The target is a DUF86 domain-containing protein from Promicromonospora.

Target sequence: MTGGVAGSTGGDGAADREKVARYLADLARFGEQARRLVSEGHEAYMAQTFDGERSRGFGEHIVLNIATVAERLPEWFKEQHPDIGWPALKGMRNLIAHVYDGVDDELVWRALEKRVPWMVEELLH

Starting nanobody, numbered sequentially along the chain: QVKLEESGGGSVQTGGSLRLTCAASGRSVSDFIIGWFRQAPGKEREFVSGIIFILDFIGYADSVKGRFTISRDNAKNTVDLQMNSLKPEDTAIYYCAAAGEEYLRFKLEYFAYWGQGTQVTVSS

Here is the predicted structure of the unmutated complex.
């Protein structure tokens, strides 16, 4: 029981738990997408070709989707998983959404290669 | 919240080596992005090297790649910068800095916690 949270959020009902379950399923799917993308290799991802541009675009899409889930997961769920680094997951959007700075492809690659698989394993197993 | 202290600066001849240490207290270095920056006389502070712990990612400025190596010791709560093959243009005050992990970048304006700096002087 978390009696100290009464009145700060709405409910903790079945609908809220169903929403969390759907977001966790989404994270599993994004994790698999990242795994497959990374399996194609760093050189392919960084290539200055149309195929490389598509790979990087997809990688950015994965990162943005993960950041959205991290933003939308309820606080009670995040409090149960304090070691995940939720600020950094939300901050993955910052890797992409800079009006004046562009995208740092190496940082996106590193997130897809290491942090995403780790986060999925911690949350889903 | 985190307090940073640099050590290891000094004077060395061209081609020499120095090892800088950034010691943190109050919080673990692994909770942050840690960067080494430097400021030469009359110039702006510039990025040298850094670690984004949550991504296990290490970055270097082009001017120091292959000569400098950043490393960490979580038990001592330190981040070190090994500087080899030093050149006169490496002469500067070197600063250790920390930023929240949510930034995921080594941009100067994200770094909220700074050490006092340590002087490195490389003579011809």
């Amino acid at each position: 029981m978390t009696g100290g949270v009464a009145g700060s959020t709405g409910g903790d009902g079945a609908a809220d738990r169903e929403k969390v379950a759907r977001y966790l399923a989404d994270l599993a799917r994004f994790g698999e997408q990242a795994r497959r993308l990374v399996s194609e290799g760093h050189e392919a991802y960084m290539a200055q070709t149309f195929d490389g541009e598509r790979s990087r675009g997809f990688g950015e899409h994965i990162v943005l989707n993960i950041a959205t889930v991290a933003e939308r997961l309820p606080e009670w769920f995040k409090e149960q998983h304090p070691d995940i680094g939720w600020p950094a997951l939300k901050g993955m959007r910052n890797l992409i959404a800079h009006v004046y700075d562009g995208v740092d492809d190496e940082l996106v690659w590193r997130a897809l290669e290491k942090r995403v698989p780790w986060m999925v394993e911690e949350l889903l197993h | 919240q985190v307090k940073l202290e640099e050590s290891g600066g000094g004077s060395v001849q061209t081609g020499g080596s120095l090892r800088l240490t950034c010691a943190a207290s109050g919080r673990s270095v692994s909770d942050f992005i840690i960067g080494w920056f430097r400021q030469a006389p009359g110039k702006e502070r510039e990025f040298v090297s850094g670690i984004i712990f949550i991504l296990d990612f290490i970055g270097y400025a082009d001017s120091v790649k292959g000569r400098f190596t950043i490393s960490r010791d979580n038990a001592k709560n330190t981040v070190d910068l090994q500087m080899n093959s030093l050149k006169p243009e490496d002469t500067a005050i070197y600063y250790c800095a920390a930023a929240g992990e949510e930034y995921l970048r080594f941009k100067l304006e994200y770094f909220a916690y700074w050490g006092q700096g340590t002087q490195v002087t490389v003579s011809s």

Nothing here is measured in a laboratory: all structures and outcomes are computed predictions.

## Variant 1

Binder L104, in CDR3, packs against the target's helical residues A88, G91, M92 and L95. How does L104→T alter the interaction?

Result: The predicted interaction is diminished, and the parent sequence stays. No reliable pose emerges, but threonine is plausibly too short and polar for this nonpolar patch.

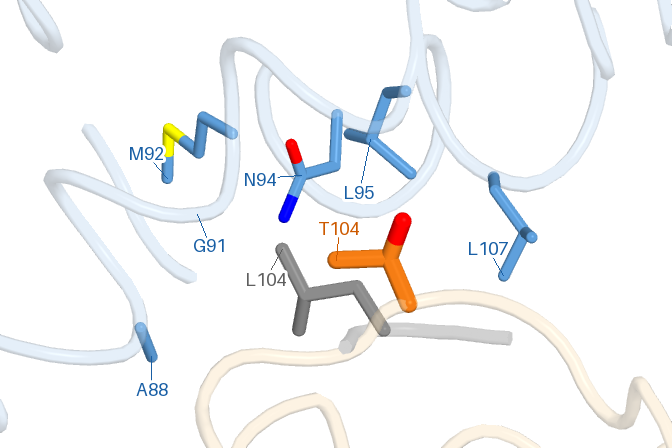
L104→T laid onto the earlier pose near target A88, G91, M92 and L95, with the old side chain gray, the new one orange and target residues blue. Here and below, any dashes link polar atoms that lie close in one sampled model; the text goes by what most predictions agree on, which may be fewer bonds.

## Variant 2

Binder I54, in CDR2, touches target G85, A88 and R115, while L104 meets the patch around M92. Would I54→L/L104→F compromise the binder's hold?

Result: Yes, the modelled hold loosens, and the variant is dropped. Its placement is uncertain. Both mutations remain hydrophobic, suggesting that shape matters too, though either could be responsible.

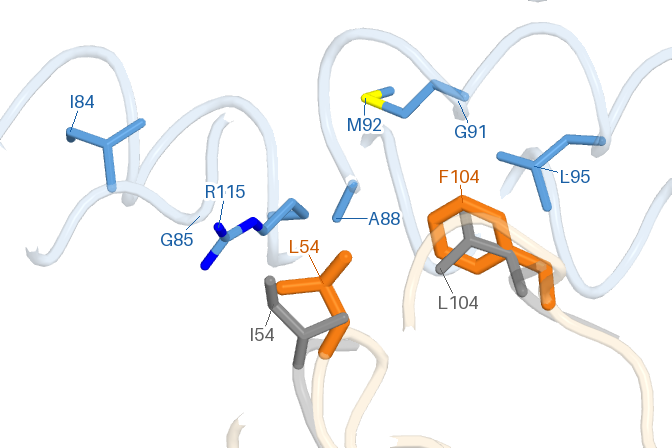
I54→L/L104→F near target G85, A88, M92 and R115.

## Variant 3

Besides I54's contacts, binder E102 rests on target P87 and hydrogen-bonds through its backbone to N94, which binder Y103 grazes. What does I54→E/E102→R/Y103→E do to complex formation?

Result: Complex formation is predicted to be disfavoured, so the parent sequence remains. The model finds no convincing arrangement. Placing a charge at nonpolar position 54 may be costly, but the three mutations cannot be separated.

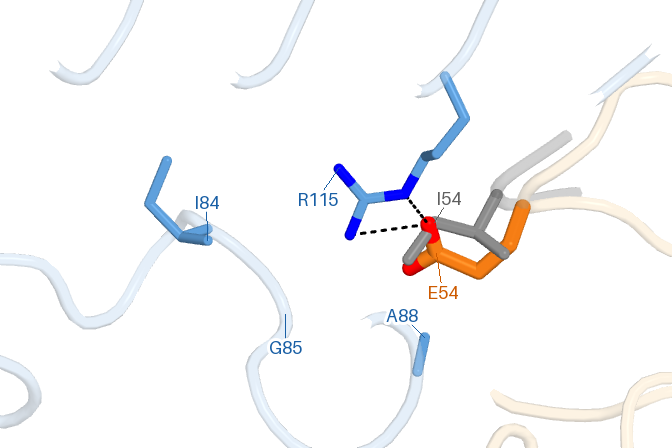
I54→E near target I84, G85, A88 and R115.

## Variant 4

Binder I58 has no steady target contact, and E101 lies against target A88. Would I58→P/E101→S raise or lower binding?

Result: Raise it, by prediction, and this becomes the parent sequence. P58 makes no lasting contact, and S101 only brushes target P87 and A88. Binder L55 gains target L107, while I54 and L104 lose A88. Proline may stiffen CDR2, or serine may suit the nonpolar surroundings better than glutamate.

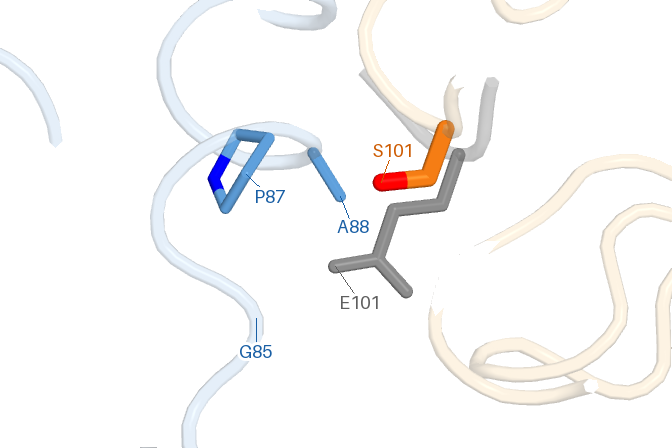
E101→S near target G85, P87 and A88.

## Variant 5

Binder I54 now packs against target G85 and R115. Is binding enhanced by I54→W?

Result: Yes, predicted binding is enhanced, and W54 joins the parent sequence. It contacts target G85, A88, L89, M92 and R115 and hydrogen-bonds to the backbone of I84 and G85. Neighbouring contacts shift, with binder L104 losing target L95. The broad indole probably fills space that isoleucine leaves empty, while its NH supplies a hydrogen-bond donor.

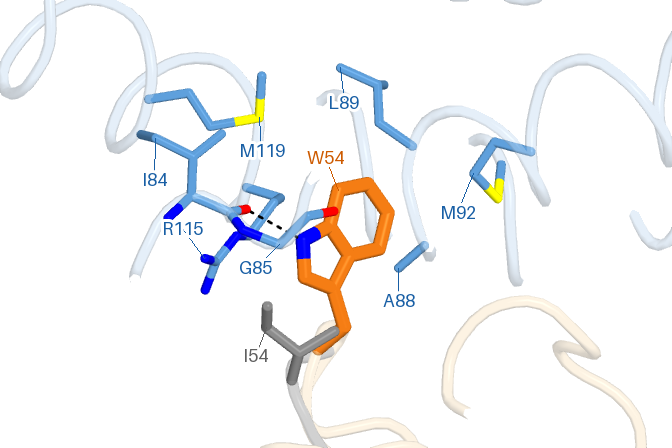
I54→W near target I84, G85, A88, L89, M92 and R115.

## Variant 6

Binder D56 hydrogen-bonds through its backbone to target R110. What is the binding consequence of D56→Y?

Result: Reduced binding is predicted, and D56 stays. Tyrosine keeps the bond and reaches target K114, but binder L55 loses its own backbone bond to R110. An acidic residue may better suit these basic neighbours.

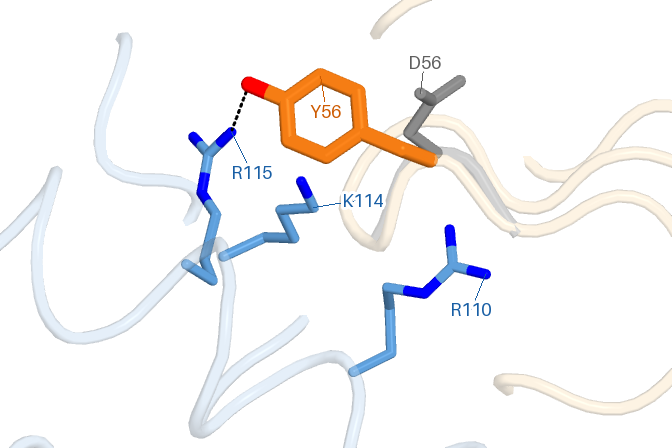
D56→Y near target R110, K114 and R115.

## Variant 7

Binder L55 contacts target L107, R110 and A111, F57 covers E106, L107 and R110, and E102 touches P87. How does L55→V/F57→V/E102→P alter the interaction?

Result: The modelled interaction is greatly diminished, and none of the mutations is kept. No dependable pose remains. Valines may fall short of the target helix, and proline may distort CDR3.

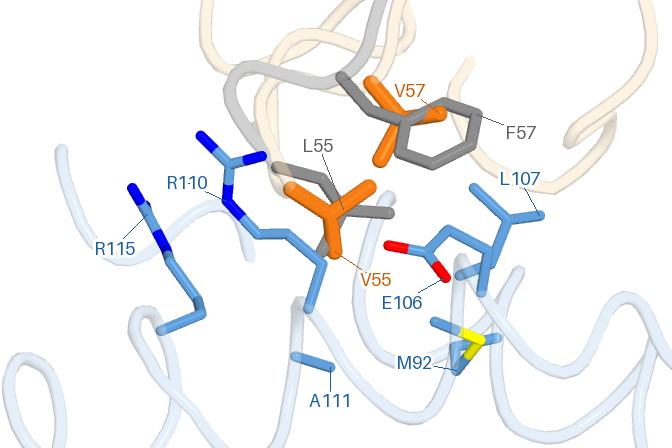
L55→V/F57→V near target E106, L107, R110 and A111.

## Variant 8

Binder L104 sits against target G91 and M92, and R105 against L95. Would L104→G/R105→V compromise the hold?

Result: Yes, severely, according to the prediction, so the parent sequence stands. The binder cannot be placed with confidence. Losing leucine's packing would fit the result of L104→T, although valine's share is unknown.

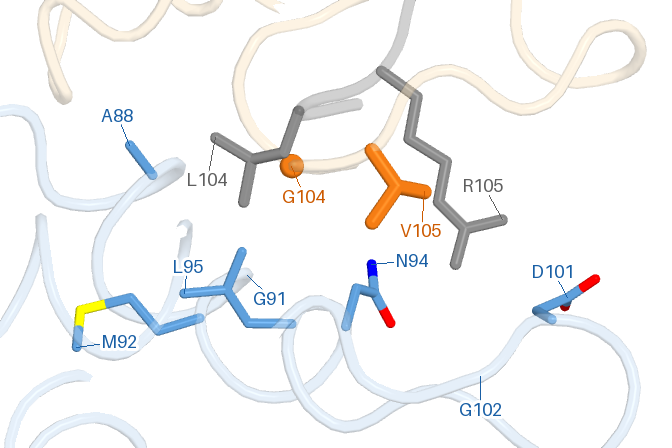
L104→G/R105→V near target G91, M92 and L95.

## Variant 9

Binder Y110, in CDR3, makes no steady contact with the target. What does Y110→L do to complex formation?

Result: Complex formation is predicted to be about the same, and the parent sequence keeps Y110. Leucine also stays clear of the target, which probably explains the tolerance.

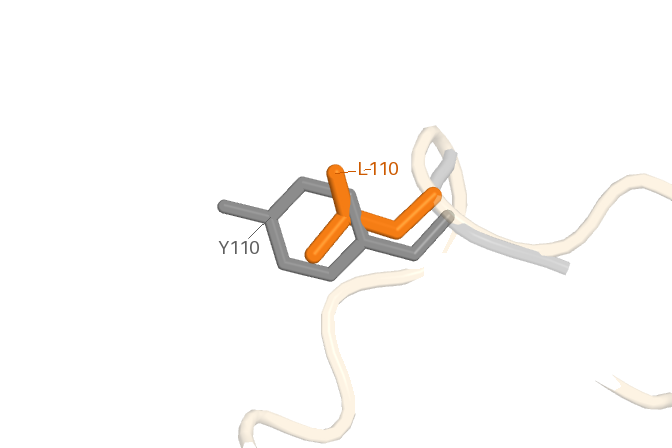
Y110→L, with no target residue close enough to draw.

## Variant 10

Binder F57 spans target E106, L107 and R110, while S101 skims P87 and A88. Would F57→T/S101→D raise or lower binding?

Result: Lower it sharply, the model predicts, and the variant is set aside. Of F57's partners, T57 retains only L107, and the binder's D101 meets target A88. Lost aromatic coverage and an acid beside a nonpolar residue could each contribute.

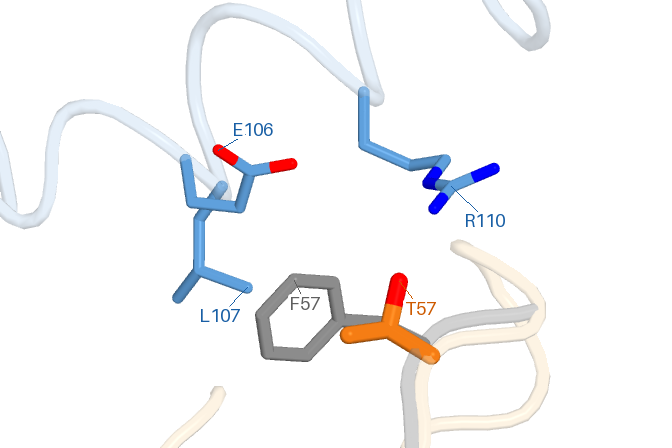
F57→T near target E106, L107 and R110.

## Variant 11

Binder L55 and F57 share target L107 and R110, and L55's backbone hydrogen-bonds to R110. Is binding enhanced by L55→F/F57→H?

Result: No, predicted binding is much diminished, leaving the parent sequence unchanged. F55 reaches target A88, M92 and R115, and H57 hydrogen-bonds to target D104. However, position 55 loses its bond to R110, W54 loses target M92, and binder R72 approaches the likewise positive target R115. The bulkier F55 may crowd W54, though histidine's role is unresolved.

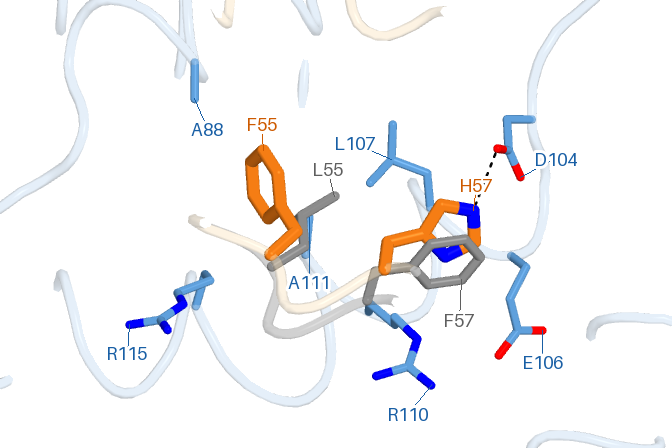
L55→F/F57→H near target A88, D104, L107, R110 and R115.

## Variant 12

Binder W54 lies between target G85, M92 and R115, F57 covers L107 and R110, and S101 grazes P87 and A88. What is the binding consequence of W54→Y/F57→W/S101→F?

Result: Greatly reduced binding is expected, and the parent sequence stays. There is no trustworthy pose to inspect. Tyrosine may not reproduce the indole's fit, or the larger rings at 57 and 101 may lack room.

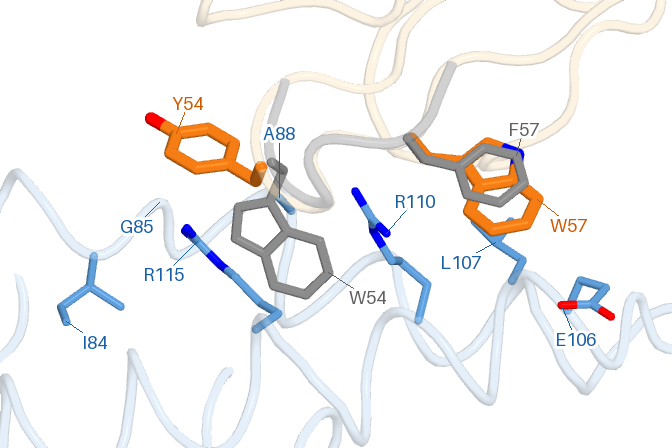
W54→Y/F57→W near target G85, A88, L107, R110 and R115.

## Variant 13

Binder I52, in CDR2, makes only glancing contact with target L107. How does I52→T alter the interaction?

Result: The predicted interaction is greatly diminished, so I52 is retained. The model settles on no clear pose, and so light a contact does not explain the loss. Isoleucine may support the shape of CDR2.

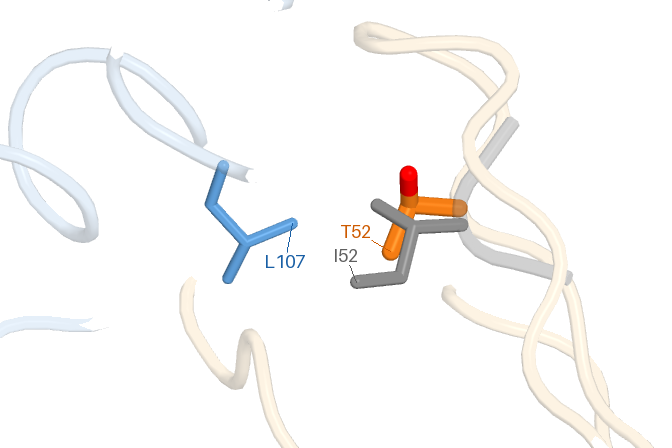
I52→T near target L107.

## Variant 14

Binder E102, in CDR3, rests against target P87. Would E102→M compromise the hold?

Result: Yes, the computed hold weakens greatly, and E102 stays. No reliable complex emerges, and the P87 contact offers little explanation. Glutamate's charge may help maintain the loop's conformation.

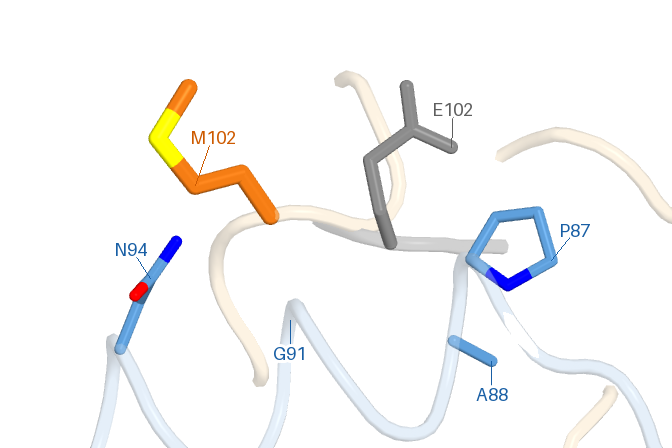
E102→M near target P87, A88, G91 and N94.

## Variant 15

Binder D56 bonds through its backbone to target R110, and F57 lies across E106, L107 and R110. What does D56→N/F57→L do to complex formation?

Result: Complex formation is predicted to be strongly disfavoured, and neither mutation is adopted. The pose is unresolved. These seemingly mild mutations remove a negative charge and an aromatic ring beside R110, and either loss could matter.

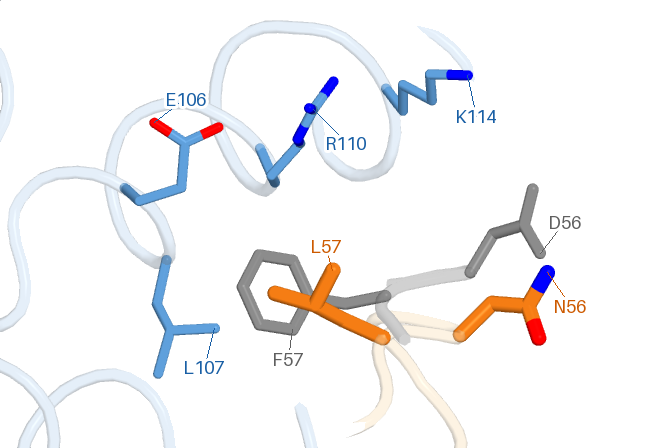
D56→N/F57→L near target E106, L107, R110 and K114.

## Variant 16

Binder R105 packs against target L95, while I33 in CDR1 and L108 in CDR3 have no steady target contact. Would I33→T/R105→I/L108→E raise or lower binding?

Result: Raise it, the model predicts, and all three enter the parent sequence. I105 meets Y100 in a target loop, binder L55 regains target R115, and T33 and E108 still make no steady contact. Isoleucine may suit the tyrosine ring, but the two polar mutations could also help indirectly.

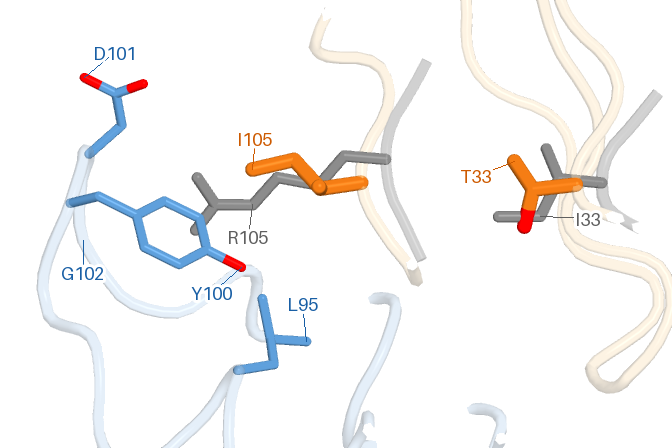
I33→T/R105→I near target L95, Y100, D101 and G102.

## Variant 17

Binder L55 now touches target L107, A111 and R115, with a backbone hydrogen bond to R110. Is binding enhanced by L55→Q?

Result: No, modelled binding is much diminished, and leucine stays. Glutamine contacts target L107 and R110 but loses A111, R115 and the bond. Its polar amide probably suits this hydrophobic site poorly.

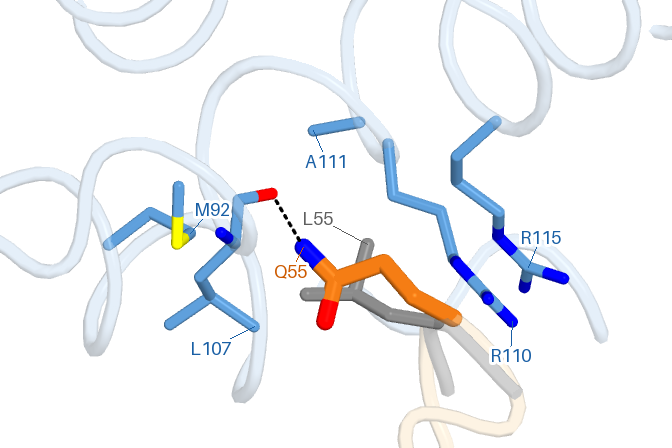
L55→Q near target L107, R110, A111 and R115.

## Variant 18

Binder L55 again starts against target L107, A111 and R115, bonded to R110. What is the binding consequence of L55→S?

Result: Greatly reduced binding is predicted, and the parent sequence is kept. Serine scarcely reaches target L107 and R110, and W54 loses its backbone bond to R115. Binder F53 and F57 gain target A88 and D104 respectively, apparently without compensating. This position seems to need leucine's size and nonpolar character.

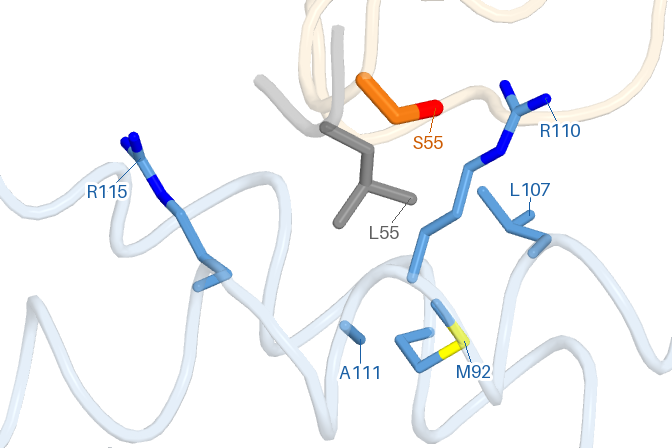
L55→S near target L107, R110, A111 and R115.

## What the target wants

The best design is variant 16, carrying I33→T/I54→W/I58→P/E101→S/R105→I/L108→E. Its interface is confidently modelled, and its predicted binding is far better than at the start.

Final sequence: QVKLEESGGGSVQTGGSLRLTCAASGRSVSDFTIGWFRQAPGKEREFVSGIIFWLDFPGYADSVKGRFTISRDNAKNTVDLQMNSLKPEDTAIYYCAAAGSEYLIFKEEYFAYWGQGTQVTVSS

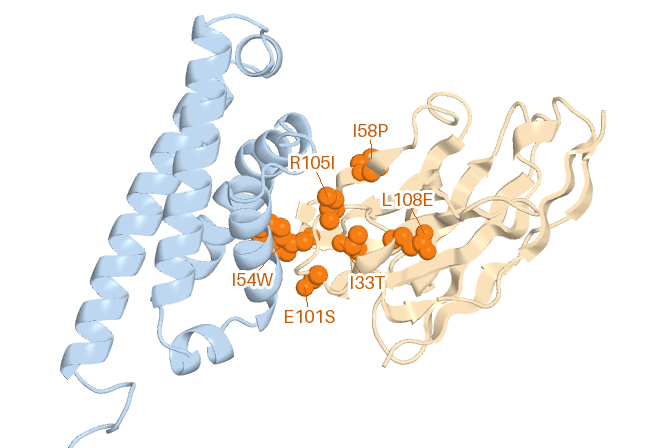
The whole final complex, with the target pale blue, the binder pale orange and side chains that differ from the start as orange spheres.

The predictions favour nonpolar side chains of the right shape against the target's helices, with CDR2 carrying much of the interface. Tryptophan at binder position 54, the only mutation shown to help alone, covers target A88, L89, M92 and R115 and bonds to the backbone of I84. Leucine at 55 fits target L107, A111 and R115, and both it and the acidic D56 bond through their backbones to R110. Phenylalanine at 57 spans target E106, L107 and R110, although its replacements are only tested alongside other mutations.

In CDR3, the predictions favour glutamate at 102 beside target P87 and leucine at 104 against G91 and M92. Serine at 101 and isoleucine at 105, the latter on target Y100, are supported only in combinations.

They argue against polar replacements at binder positions 52, 55 and 104, tyrosine at 56 and methionine at 102. They also caution against judging by contacts alone, since a variant can add contacts yet fare much worse, and a residue that hardly meets the target can still matter.